# Editing a minibinder against a DUF924 family protein

The starting design was a 79-residue minibinder that laid two helices against a DUF924 family protein from *Salinivibrio kushneri*. All structures and binding outcomes described here were computed, and none was measured.

Target sequence: MTALCKAGLAKGDDQALTPLQRVFFYLPLEHAEEETDQEEALFRFDQLRQQVSGEATAWYQQCFDYAHQHYDIIATFGRFPHRNAVMGRLSTPEERLWLSETDQHFGQG

Starting binder: SEKDFLREALRKAHEDSKVLYEKLERNGRLTESEFALLASSASLARIVKFYAPKYFDEFSDEDKRAYREIMRMFRENGQ

This is the structural model for those sequences.
Amino acid sequence: MTALCKAGLAKGDDQALTPLQRVFFYLPLEHAEEETDQEEALFRFDQLRQQVSGEATAWYQQCFDYAHQHYDIIATFGRFPHRNAVMGRLSTPEERLWLSETDQHFGQG
Amino acid sequence: SEKDFLREALRKAHEDSKVLYEKLERNGRLTESEFALLASSASLARIVKFYAPKYFDEFSDEDKRAYREIMRMFRENGQ
Repeated sequence: MTALCKAGLAKGDDQALTPLQRVFFYLPLEHAEEETDQEEALFRFDQLRQQVSGEATAWYQQCFDYAHQHYDIIATFGRFPHRNAVMGRLSTPEERLWLSETDQHFGQG
Repeated sequence: SEKDFLREALRKAHEDSKVLYEKLERNGRLTESEFALLASSASLARIVKFYAPKYFDEFSDEDKRAYREIMRMFRENGQ
């Protein structure tokens, strides 16, 4: 999914989309466990919130804040600790602590 | 139309989630790419419900159930 999004970005396929459609286009980047993909997501959602106006601005700001929350996790751990069980990965002590403190608030960002 | 776009996006997310859930049941785990798709599908479903609630409220009971199934599958497998 992220490889397909990155290929489309290289071709500029997002430029013809509406702002709402662009949100859907960029979503895979903020769910990747790669810091460069997370940085791209932040960049694209930041551009998007600057391009929209009026009453919708608050919602696109929330999209950017959501992307930022995902980025912060990858910057901290290099991966999403809440995925460890499903992916067959052991959590580090630091990740276990984080999971115990945030499990009611996280899952979606 | 915007309503039709959002309905089809929800249906696509639901189909993708079912395929991934079946794979998880079969294999006991998902790859990073597969989990990213599952997480993206859940995020997409939330966008449909919370960005455009007036359209979502007009969707069929089947489509509203699709939203709940996506959320259930993601929570059970993505927490």

On the binder's first helix, E2, F5, L6 and A9 covered a largely hydrophobic patch around target L20 and F24. The second helix supplied most of the interface. It began beside target E33, R83 and V86, crossed H31 and L27, and ended against F24 and W59. Each mutant was made from the best design so far, the incumbent, and compared with it.

## R46→S

Binder R46, on the second helix, lay against target Q108 and hydrogen-bonded to it. Shortening it to serine gave a poorer predicted binder, and arginine stayed. The mutant could not be placed reliably on the target, though serine was plausibly too short to reach Q108.

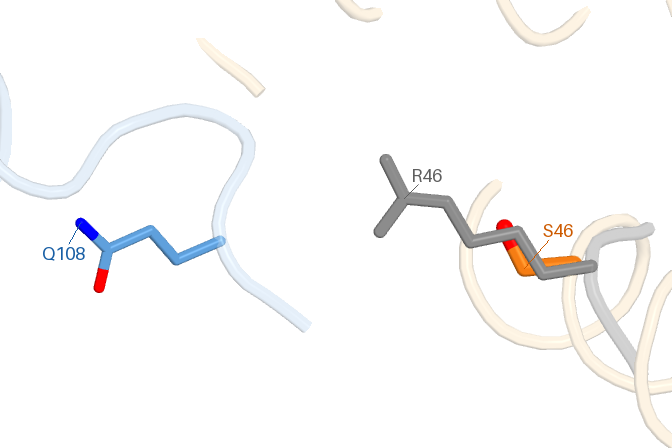
R46→S beside target Q108, with the old side chain in gray, the new one in orange and the target in blue. These views use one predicted model apiece and draw its polar contacts as dashes; the text follows the consensus of the predictions, so the two can differ.

## Y51→Q

Glutamine replaced binder Y51, which touched target L20 and W59 from the end of the second helix. Predicted binding was about the same, so the edit was not kept. Q51 rested on W59 and hydrogen-bonded to target W59 and Q62, perhaps making up for the missing ring.

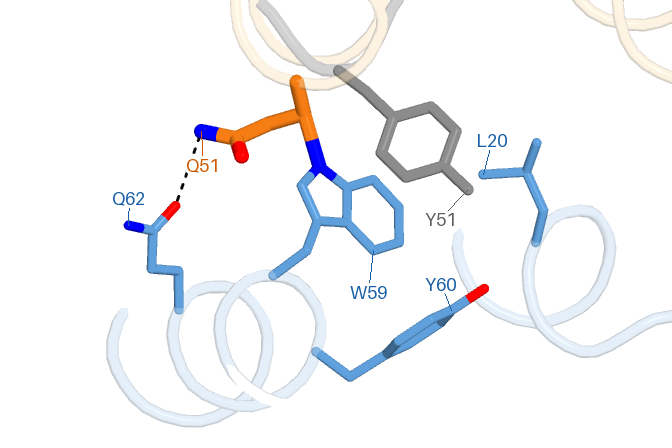
Y51→Q with target L20, W59, Y60 and Q62.

## E2→K

This edit reversed the charge of binder E2, which met target L20 at the start of the first helix. The mutant was a poorer predicted binder and was dropped. Its pose was uncertain, leaving no dependable contacts to explain the loss.

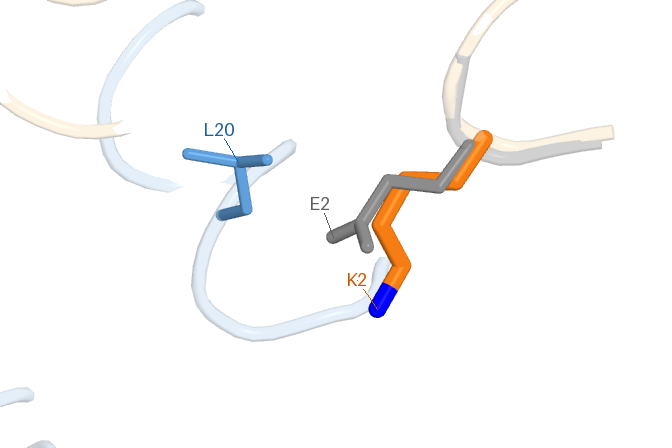
E2→K near target L20, with the mutant laid onto the earlier design's pose.

## A9→I

Binder A9, on the first helix, touched target F24 and was enlarged to isoleucine. The result was neither a better nor a poorer predicted binder, and alanine remained. I9 still met F24, while binder L44 gained contact with target L27. Extra hydrophobic bulk here apparently added little.

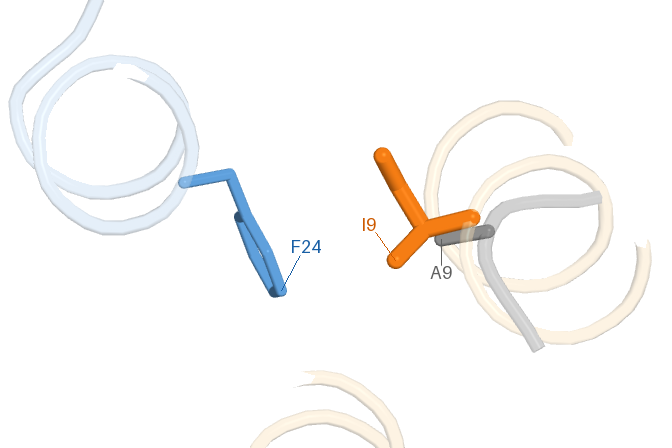
A9→I beside target F24.

## A52→F

Binder A52 sat in the loop after the second helix, with no consistent target contact. Phenylalanine there made a better predicted binder, which became the incumbent. The new ring packed against target L20 and W59, while binder Y51 lost its contact with L20. The gain probably came from letting an idle position cover hydrophobic surface that alanine could not reach.

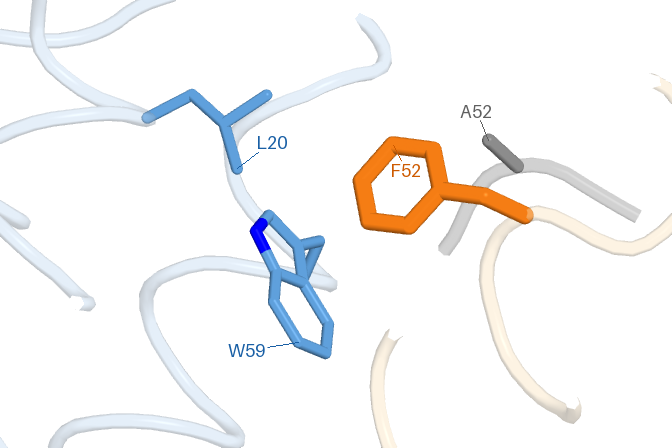
A52→F with target L20 and W59.

## S43→D

Midway along the second helix, binder S43 only grazed target L27, H31 and Y66 in the incumbent. Changing it to aspartate produced a better predicted binder, and the edit was carried forward. D43 packed against L27 and Y66 and hydrogen-bonded to H31 and Y66. A carboxylate is a good acceptor for histidine and tyrosine donors, and those bonds seem to have outweighed the like charge of nearby target E30.

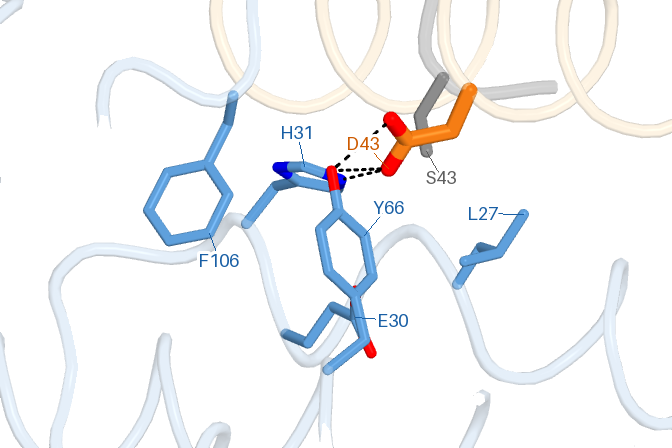
S43→D among target L27, E30, H31, Y66 and F106.

## I47→L

Binder I47, resting on target F24 and W59 from the second helix, was swapped for its isomer leucine. This was a poorer predicted binder, so isoleucine stayed. L47 touched the same aromatic residues. Elsewhere, binder S40 gained contact with target H31 and binder F52 with target W59, while binder F35 lost target R83. These shifts offer no clear explanation, though isoleucine's branching may fit the rings better.

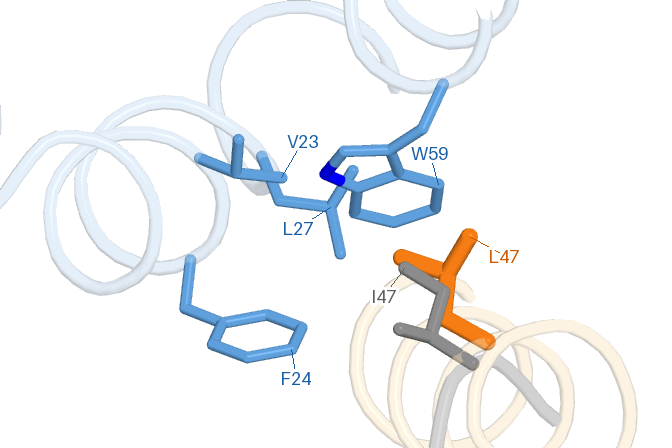
I47→L with target V23, F24, L27 and W59.

## A39→R

Arginine took the place of binder A39, whose methyl group lay against target H31 from the second helix. The mutant was a far poorer predicted binder and was discarded. No trustworthy pose emerged, but a long, charged side chain may simply not fit where the helix passes so close to the target.

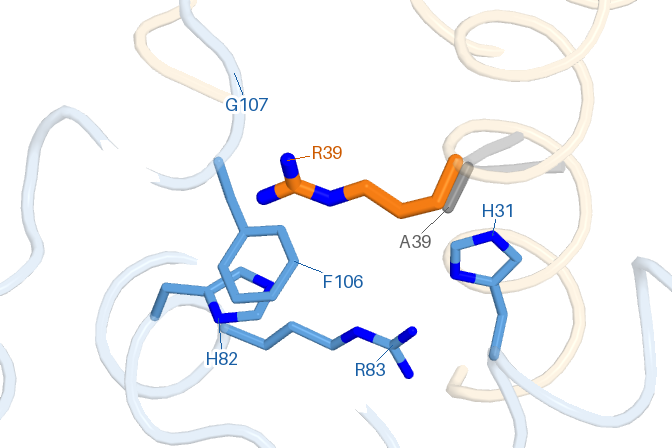
A39→R with target H31, H82, R83, F106 and G107.

## L37→F

Binder L37, on the second helix, touched target M1 and was changed to phenylalanine. A better predicted binder resulted and took over as incumbent. F37 kept the M1 contact, and binder S33 gained a hydrogen bond to the M1 backbone. Aromatic rings pack well against methionine, so this one may have settled the target's N-terminus within reach of S33.

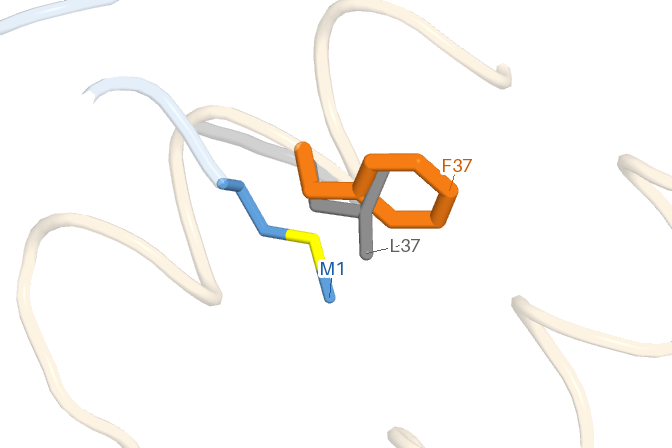
L37→F beside target M1.

## Y51→H

By now binder Y51 lay against target W59 and hydrogen-bonded to target Q62. With histidine in its place, the design was a better predicted binder, and the edit was kept. H51 retained the W59 contact without the bond to Q62. The contacts do not explain the gain, although a smaller residue might sit more comfortably beside binder F52.

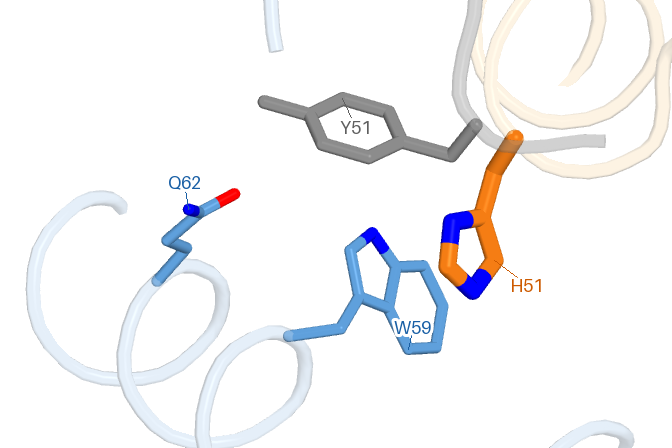
Y51→H with target W59 and Q62.

## F37→L

This edit returned binder F37, packed against target M1, to leucine. The reversion was a poorer predicted binder, so phenylalanine remained. L37 still touched M1, but the hydrogen bond from binder S33 to its backbone disappeared. That mirrored the earlier swap and supported the idea that the ring helps this neighboring bond form.

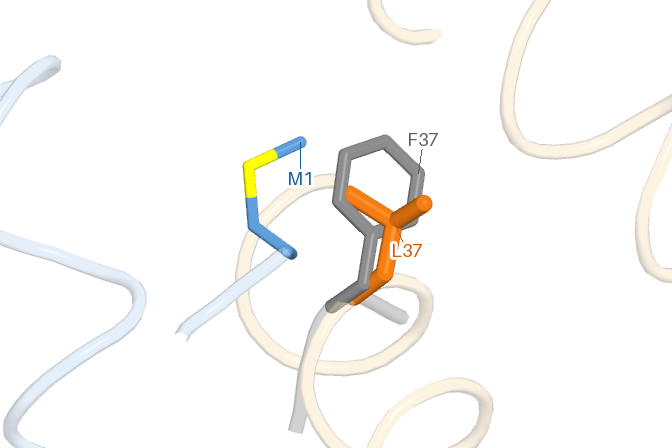
F37→L beside target M1.

## F35→Y

Binder F35, early in the second helix, contacted target R83, V86 and M87. Adding a hydroxyl to make tyrosine left predicted binding essentially unchanged, and the incumbent stood. Y35 kept V86 and M87 but not R83, and binder S33 lost its bond to target M1. Either ring seemed adequate here, and losing the S33 bond evidently did not always carry a cost.

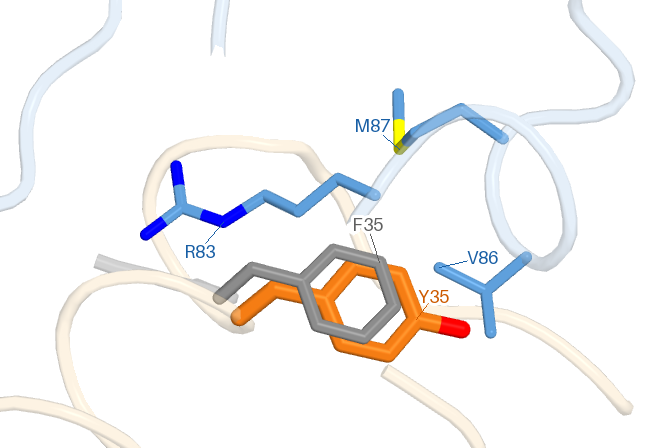
F35→Y with target R83, V86 and M87.

## L44→A

Binder L44, on the second helix against target F24, was trimmed to alanine. The mutant came out level with the incumbent as a predicted binder and was not adopted. A44 still touched F24, and binder A9 and V48 gained contact with that ring, suggesting that neighbors could compensate for the lost bulk.

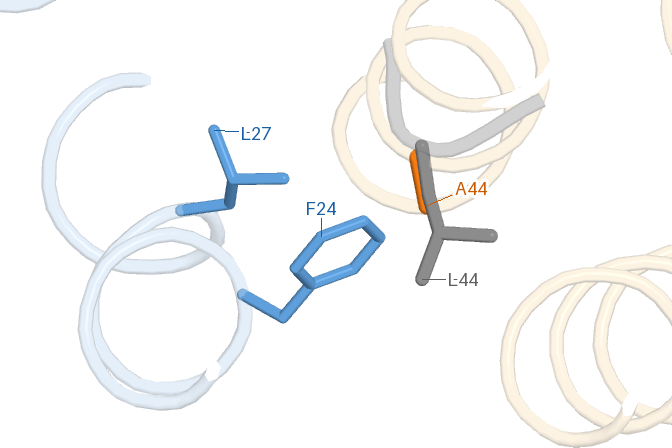
L44→A with target F24 and L27.

## H51→Q

Glutamine was tried again at binder position 51, this time replacing the histidine that leaned on target W59. It made a comparable predicted binder, and histidine stayed. Q51 also packed against W59, so a ring appeared unnecessary. Glutamine had earlier matched tyrosine too, but in a design without F52 and the other retained edits, so preferences here may depend on context.

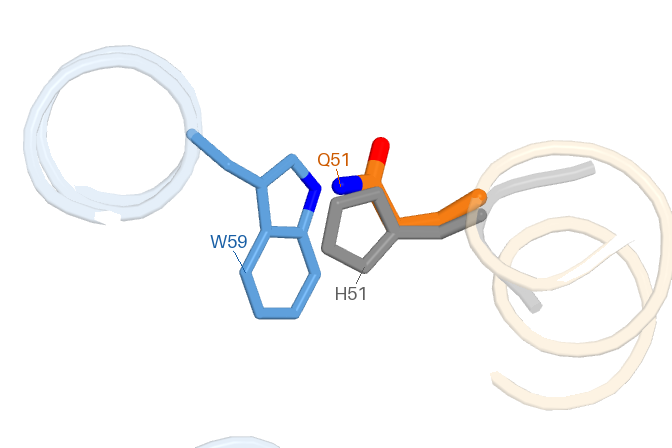
H51→Q beside target W59.

## S40→W

Binder S40 faced target L27 and P28 from the second helix. Substituting tryptophan made a far poorer predicted binder, and serine was retained. W40 kept both contacts, reached target M1 and hydrogen-bonded to the backbone of target F24. However, binder E32 lost contact with target A32, binder S33 its bond to M1, and binder F35 its contact with target R83. The bulky ring probably levered the start of the helix out of position.

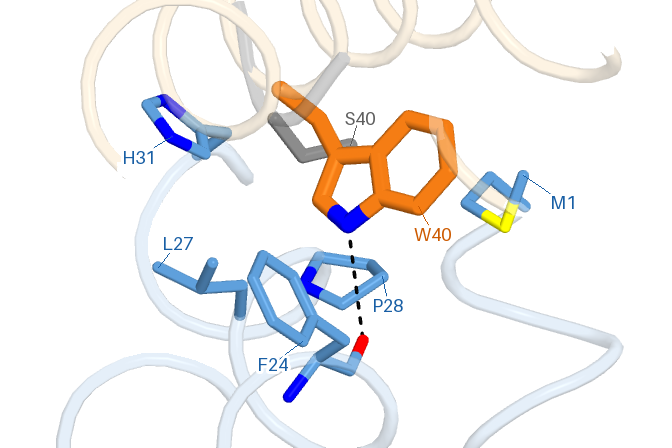
S40→W among target M1, F24, L27, P28 and H31.

## E2→Q

Binder E2, still against target L20, became glutamine, which is similar in shape but uncharged. Predicted binding held steady, and the incumbent was unchanged. Q2 kept the L20 contact. Since the negative charge appeared dispensable, the earlier loss with lysine more likely reflected its positive charge or different shape.

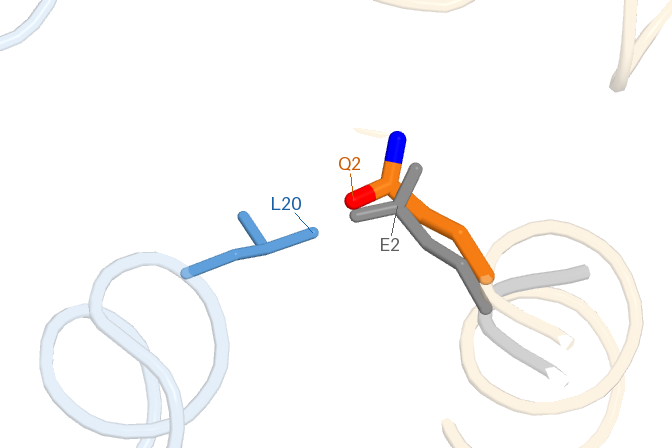
E2→Q beside target L20.

## E32→M

At the start of the second helix, binder E32 touched target A32 and E33, hydrogen-bonded to the E33 backbone and formed a salt bridge with target R83. It also sat near the like charge of E33. Replacing it with methionine yielded a far poorer predicted binder, which was set aside. M32 packed against target E33 and M87 but made neither polar interaction, and binder F35 lost contact with R83. Those polar links were probably worth much more than any relief from charge repulsion.

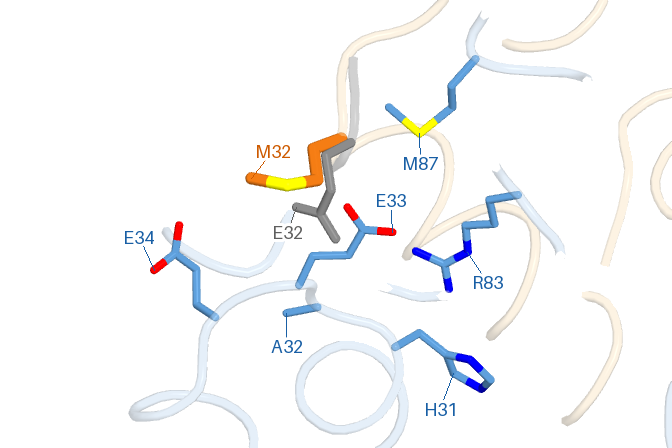
E32→M with target H31, A32, E33, E34, R83 and M87.

## The final design: L37→F/S43→D/Y51→H/A52→F

The best design carried these four edits. It was a far better predicted binder than the start, and its interface was modelled with confidence.

Final binder: SEKDFLREALRKAHEDSKVLYEKLERNGRLTESEFAFLASSADLARIVKFHFPKYFDEFSDEDKRAYREIMRMFRENGQ

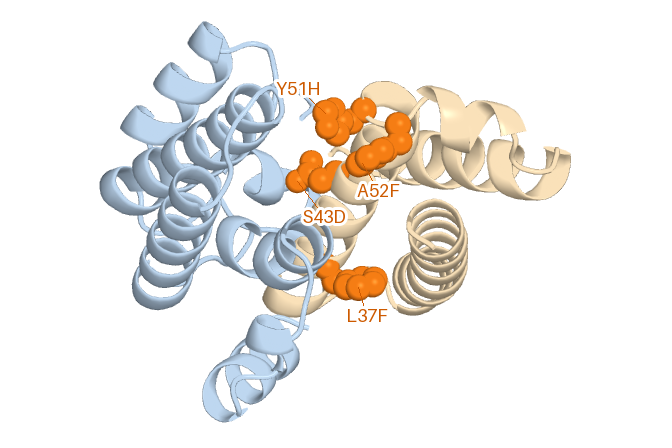
The whole final complex, with the target in pale blue, the binder in pale orange and the side chains that differ from the start as orange spheres.

## What this target wants from a binder

The predictions favor hydrophobic cover over target L20, F24 and W59, supplied by binder F5, L6, I47 and F52, with isoleucine preferred to leucine at 47. They also favor phenylalanine over leucine at binder position 37, against target M1. Two acidic binder residues appear to anchor the polar region: D43 bonding to target H31 and Y66, and E32 engaging target R83 and the E33 backbone.

Other binder positions were more forgiving. Position 35 accepted phenylalanine or tyrosine, and 9 and 44 took small or larger aliphatic side chains. At 51, histidine was favored over tyrosine, with glutamine a comparable substitute for histidine.

The predictions argue most strongly against bulky replacements for binder A39 and S40, and against trading E32 for a hydrophobic residue. They also disfavor lysine at binder position 2 and serine at 46, even though R46 made no steady target contact in the final model.